# Editing a minibinder against an LTXXQ motif family protein

The target is an LTXXQ motif family protein from Rikenellaceae, or possibly one domain of it.

Target sequence: MNLLKLLNVSTLSVLMLLCTTVANAKSGIKEDKLKAKKVAFFTQKLNLNSEEAEVFWPVYNEYQEQKENLFEQRKAIHEQFARSLHKMPNKEVEESLDKLMAISKDEATLLETYVTKFKDILPDKKVAQLFVVEEDYKRFLLQQIRNTSNHR

Starting binder: MSIEELFKDVEDYSIEELVVIIRELQRSYGLKFFKKIVYILLENPSISKELLKKLVKENVISISMLEALKEAAEEEGIDTSDIEEAIKELKEE

Predicted structure:
Amino acid sequence: MNLLKLLNVSTLSVLMLLCTTVANAKSGIKEDKLKAKKVAFFTQKLNLNSEEAEVFWPVYNEYQEQKENLFEQRKAIHEQFARSLHKMPNKEVEESLDKLMAISKDEATLLETYVTKFKDILPDKKVAQLFVVEEDYKRFLLQQIRNTSNHR
Amino acid sequence: MSIEELFKDVEDYSIEELVVIIRELQRSYGLKFFKKIVYILLENPSISKELLKKLVKENVISISMLEALKEAAEEEGIDTSDIEEAIKELKEE
């Protein structure tokens, strides 16, 4: 029966997609758990209600993604310097310094853009509190590393 | 839910979980914290070799950066045995 064969092929394709999706999700489960803990930490510390959380998190995640992109660009230049600075032609060094300055300008512009967006969706006091919460989260993560290091 | 309840299970992070935390710190807060993180690990050398190796394998840092951190730690009088062993094992593949 050609219809059953077509259904079986479609079912196998869906199962293969689901297996691939499950395997990818399983390899990222630890990152997802940390992300969920971050969401809970920020939601509590900013005192976000349901409606605020629904509009805040997509904007914050977009900001973080762009911030991480700029971080990766900066990291690549620092690694190039660590590896090769002593043998780089002066022209390449100048171009890399120009890129570092451009990245720093883009980081400032990104922050300004997203503070404006956050002010559109949260009271200004909660936007200011976000800066405090970012520092608290950083200290909390550093403490987790220190505590684990001491127990081993 | 209190903060303590949220993070109740955090005292026994695996090496793989620590890599995730360190990557988050690096990506969210920049490279300047990485020297501080490595020095914290070297103060308690029982875990540092395997974690440092995993950080390099996961591309959180390069072996060149690890070598630079070793030199900095030596100048400060910090025991670098775990960094040295990690570098040696990474080069042996």

All structures and binding effects here are model predictions, so experiments might show something different.

## Round 1: I22R+Q26I+I40F

Binder residues I22, Q26 and I40 rest against the target's I145, F71 and R146, respectively. A first look at I22R+Q26I+I40F predicts badly weakened binding.

The variant cannot be placed reliably on the target. Putting a charged arginine against greasy I145 may be costly, but the blame can't be pinned on any single edit.

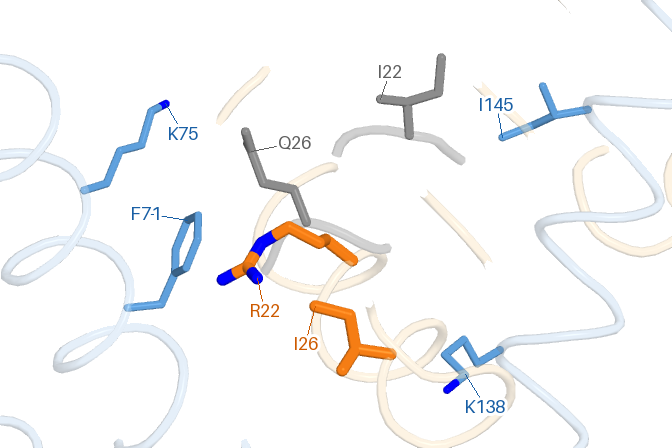
I22R and Q26I laid onto the earlier pose near target F71, K75, K138 and I145, with old side chains gray, new ones orange and target residues blue. Only one of the repeated predictions is pictured each time, with dashes for its possible hydrogen bonds; the text counts only contacts that most of the models share.

## Round 2: Y29D+S46N+I47F

The binder's Y29 hydrogen-bonds to target E134 and leans on K138, while its S46 grazes target R152 and I47 lies against it. These edits leave the predicted hold about where it was.

D29 gives up the hydrogen bonds and sits near the target's like-charged E135, but forms a salt bridge with K138, which may compensate. N46 finds no lasting partner, and F47 still meets R152.

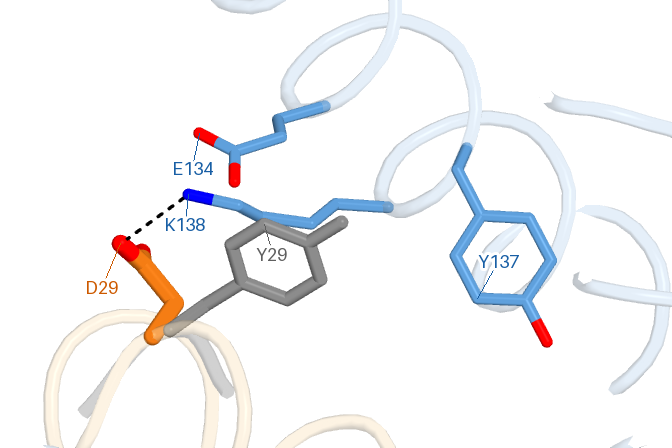
Y29D beside target E134, Y137 and K138.

## Round 3: N59Y

N59, in a binder loop, makes a backbone hydrogen bond to target K75. With tyrosine there, the computed outcome is essentially no change.

Y59 keeps that bond, as expected of a contact that doesn't use the side chain.

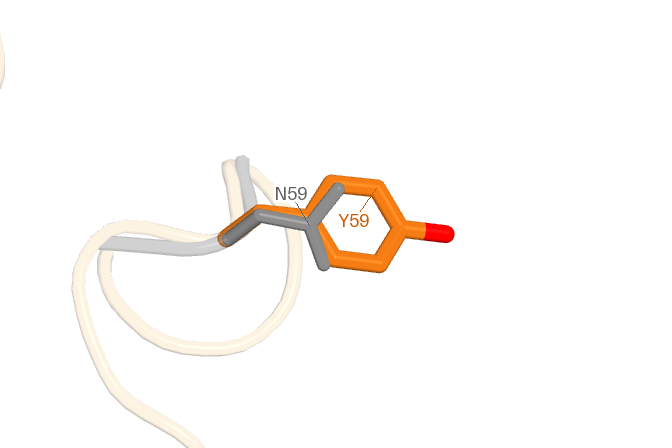
N59Y, with no target residue close enough to draw.

## Round 4: I61H

I61, in the same binder loop, only brushes target K75. I61H appears to hurt predicted binding severely.

No dependable bound arrangement emerges, and so faint a contact doesn't explain why. Perhaps isoleucine supports the binder's own structure here.

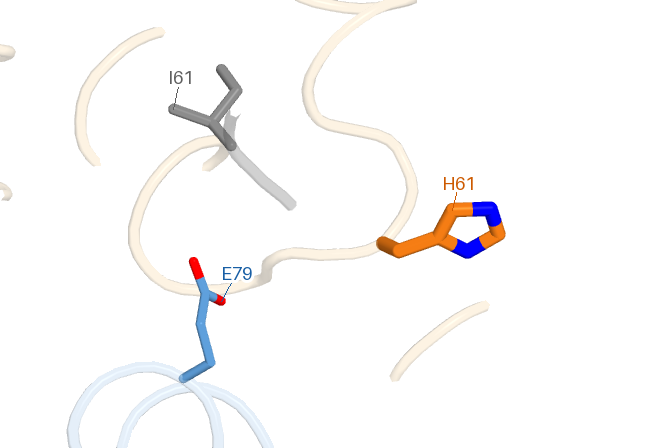
I61H laid onto the earlier pose, near target E79.

## Round 5: L18Q

L18, on the binder's second helix, nestles against target I145 and T148. L18Q leaves the modelled grip looser than that of the parent sequence.

Q18 reaches the same residues, but a polar amide probably suits this hydrophobic patch less well. Farther along the helix, R27 loses target F71 and E72, and S28 loses its backbone hydrogen bond to target K67.

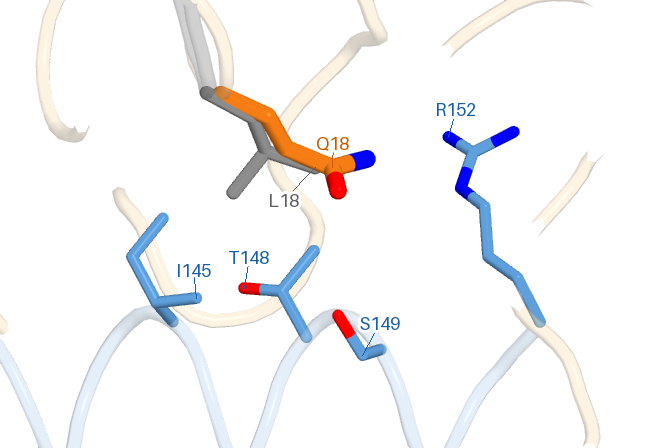
L18Q near target I145, T148, S149 and R152, with the old binder laid onto the new pose.

## Round 6: E17Q

The binder's E17 lies alongside target K30. Removing its charge with E17Q brings no real change in predicted binding.

Q17 keeps the contact. The glutamate had no salt bridge there, so its charge was probably contributing little.

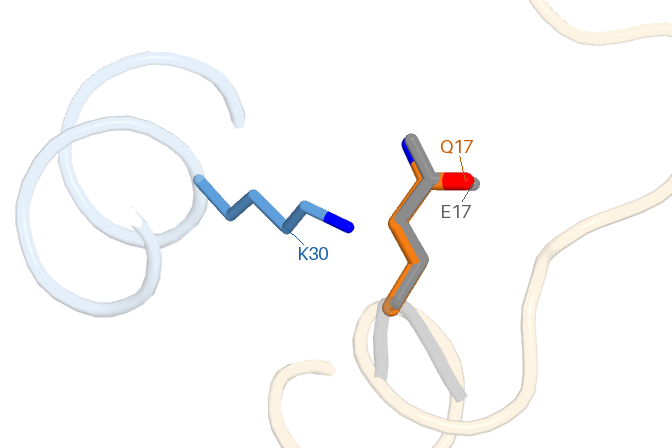
E17Q next to target K30.

## Round 7: R27E

Binder R27 touches target E68 and F71 and forms a salt bridge with E72. R27E looks neutral for computed binding.

E27 still touches E68 and F71, although it now has like charges nearby in E68 and E72. The salt bridge seems dispensable, perhaps because water screens these charges.

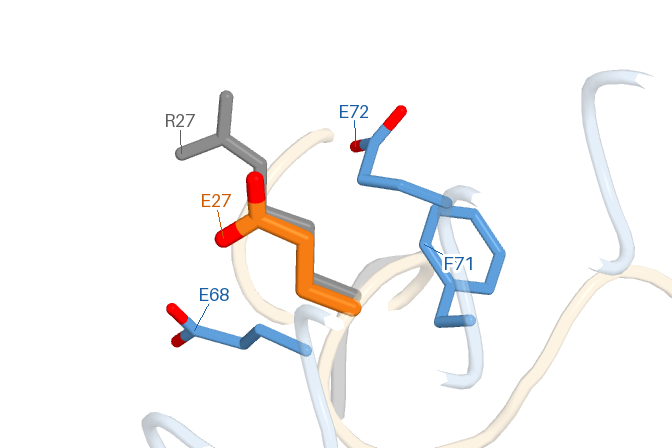
R27E among target E68, F71 and E72.

## Round 8: E16R+E24V+S46E

Binder E16 contacts target K30, and S46 skims target R152. The binder's E24 rests on target L34 and pairs with K38, close to the like-charged E68. Together the edits leave the predicted hold far looser.

The model settles on no trustworthy complex. Valine cannot keep the K38 salt bridge, and R16 could repel K30, but neither explanation is tested separately.

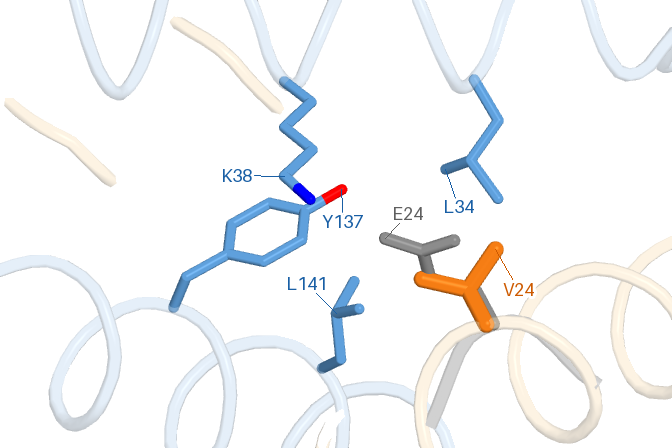
E24V near target L34, K38, Y137 and L141.

## Round 9: E17L

Binder E17, still beside target K30, now becomes leucine. The expected result for binding is little or no change.

L17 hardly reaches K30. Together with E17Q, this suggests the contact matters little.

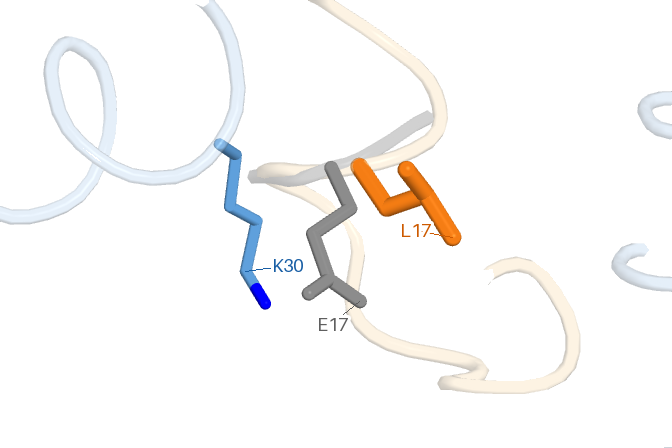
E17L by target K30.

## Round 10: N44D

N44, in a binder loop, touches target S149 and hydrogen-bonds to N150. N44D seems to make no difference to modelled binding.

D44 keeps S149 but drops the hydrogen bond. The binder's E43 gains a salt bridge to target R146, possibly offsetting the loss.

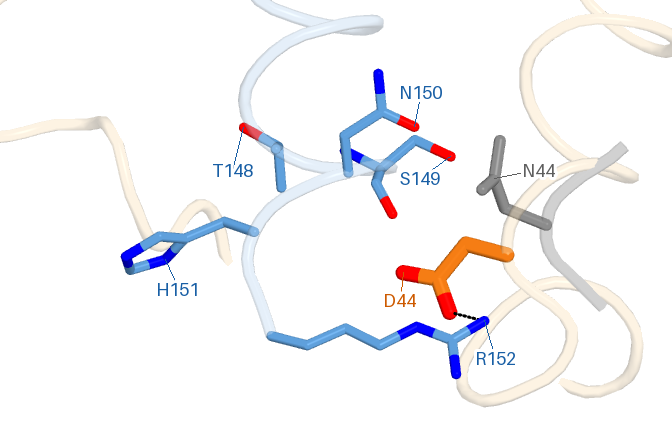
N44D beside the target stretch from T148 to R152.

## Round 11: L31E+P45V+I61F

Binder L31 sits against target F71, K75 and H78. Its P45 has no regular target partner, and I61 just reaches target K75. These edits loosen the predicted hold.

The binding arrangement is uncertain. A carboxylate may be unwelcome beside F71, but I61 is also replaced again, so the cause stays open.

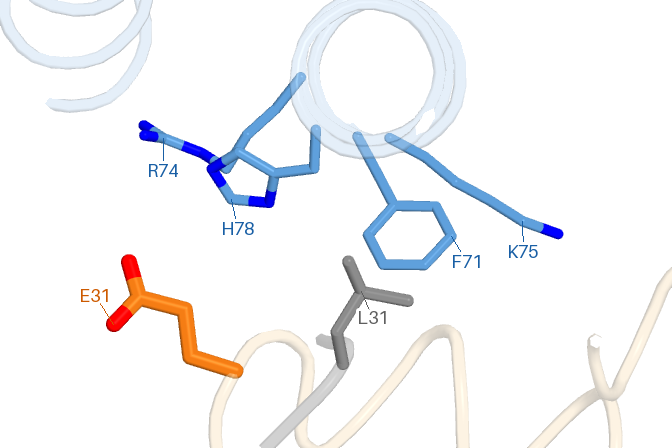
L31E near target F71, R74, K75 and H78.

## Round 12: V20M+N59Q+S64D

Binder V20 contacts target K30, E31 and L34, N59 bonds through its backbone to target K75, and S64 grazes target R83. With all three changed, computed binding stays about level.

M20 loses L34, Q59 keeps the backbone bond, and D64 settles against target A82 and R83. The binder's R23 also loses its salt bridge to target E31. Gains and losses may cancel, so the starting design remains the parent sequence.

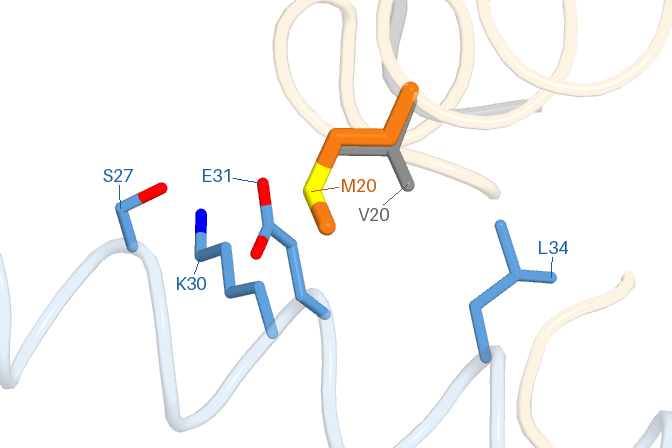
V20M near target S27, K30, E31 and L34.

## Round 13: F7W

F7, on the binder's first helix, lies against target K37, F41 and F140. F7W appears to help predicted binding and becomes the parent sequence.

W7 keeps K37 and F140, leaves F41, and reaches L34, L141 and Q144. The larger ring plausibly covers more of this mostly hydrophobic surface. Binder I3 also gains a backbone hydrogen bond to target Q44.

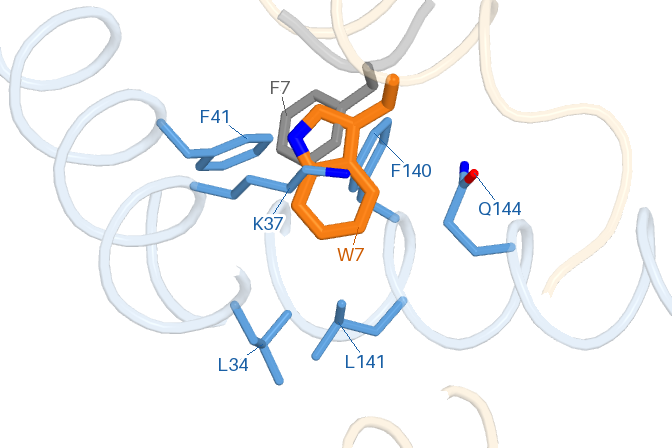
F7W among target L34, K37, F41, F140, L141 and Q144.

## Round 14: E17D+I40W+I47L

In the new parent sequence, E17 touches target K30, I40 meets target I145 and R146, and I47 brushes target S149. The edits tighten the modelled hold, and all three carry forward.

D17 forms a salt bridge with K30, W40 lies against R146, and L47 lightly touches T148 and S149. The binder's I37 picks up target I145. Either the new charge pair or a broad ring against arginine could help, but no edit can be credited alone.

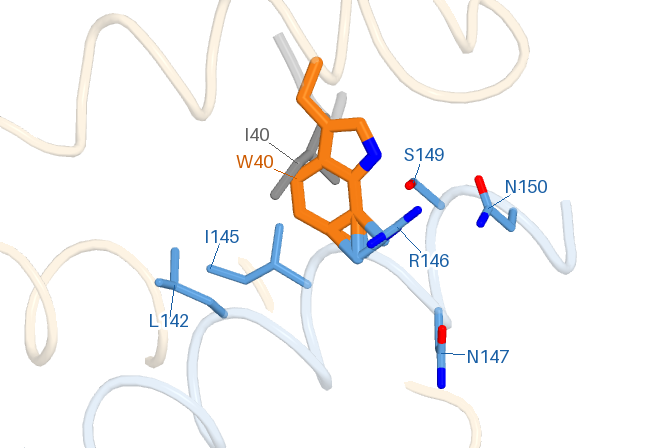
I40W near target L142, I145, R146, N147, S149 and N150.

## Round 15: Q26Y

Q26, on the binder's second helix, rests on target F71. Changing it to tyrosine improves predicted binding, and the edit joins the parent sequence.

Y26 keeps F71 and adds target K75. An aromatic ring likely suits both the phenylalanine and the lysine's hydrocarbon stem. Elsewhere, binder W40 gains target S149 and M65 gains A82, while L25 loses L142.

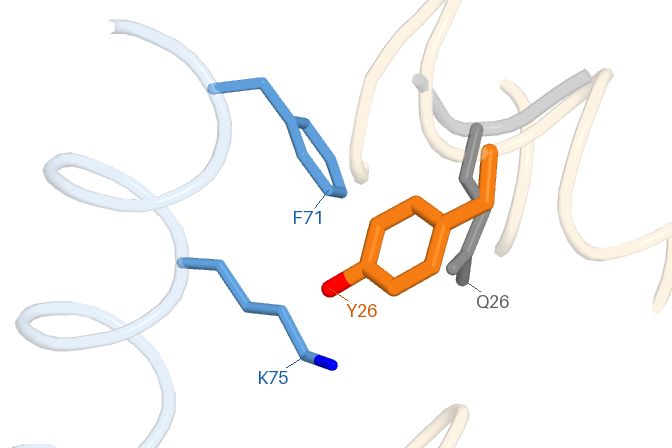
Q26Y with target F71 and K75.

## Round 16: W7F

Binder W7 spans target L34, K37, F140, L141 and Q144. Reverting it to phenylalanine looks neutral for predicted binding, so the parent sequence keeps W7.

F7 returns to K37, F41 and F140, and binder I3 loses its backbone bond to target Q44. This tempers round 13: tryptophan's advantage may be modest, or may depend on the rest of the sequence.

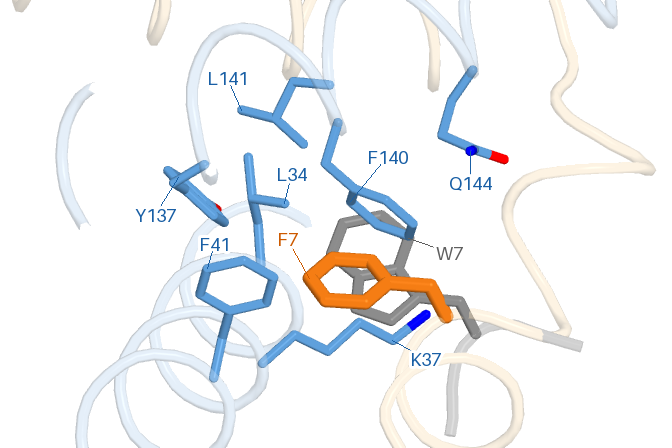
W7F among target L34, K37, F41, Y137, F140, L141 and Q144.

## The final design

The best design is the one from round 15, carrying F7W+E17D+Q26Y+I40W+I47L. It is predicted to bind far better than the start, with a confidently modelled interface.

Final binder: MSIEELWKDVEDYSIEDLVVIIRELYRSYGLKFFKKIVYWLLENPSLSKELLKKLVKENVISISMLEALKEAAEEEGIDTSDIEEAIKELKEE

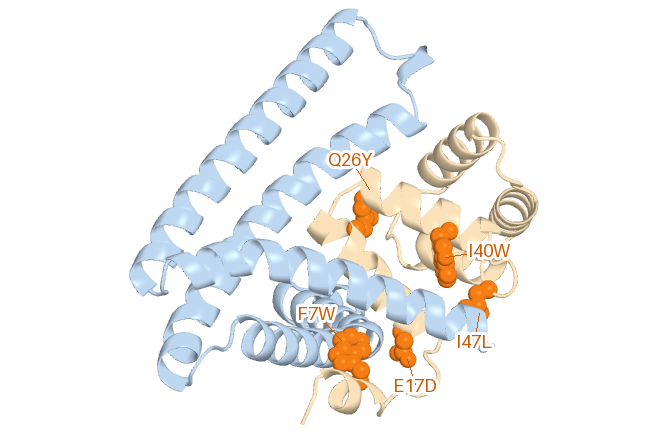
The whole final complex, with the target pale blue, the binder pale orange and side chains that differ from the start as orange spheres.

## What this target wants

The predictions favor hydrophobic side chains along the binder's second helix, where L18, I21, I22 and L25 cover the target's L141 and I145. Leucine does better than glutamine at 18, while the others are never edited alone.

They also favor aromatic rings around that stretch. Tyrosine at binder position 26, against target F71 and K75, is supported by a single edit. Position 7 takes tryptophan or phenylalanine against target K37 and F140. Tryptophan at 40 lies against target I145, R146 and S149, though its benefit is never isolated.

The final model keeps salt bridges from binder E24 to target K38 and from R23 and R27 to target E31. Binder positions 17, 27, 44 and 59 tolerate the substitutions tried, and D17's salt bridge is absent from the final model.

The predictions argue against making L18 polar or replacing I61, despite how little it touches the target. More tentatively, since the evidence comes from combined edits, they discourage charges at binder positions 22 and 31 and the loss of E24.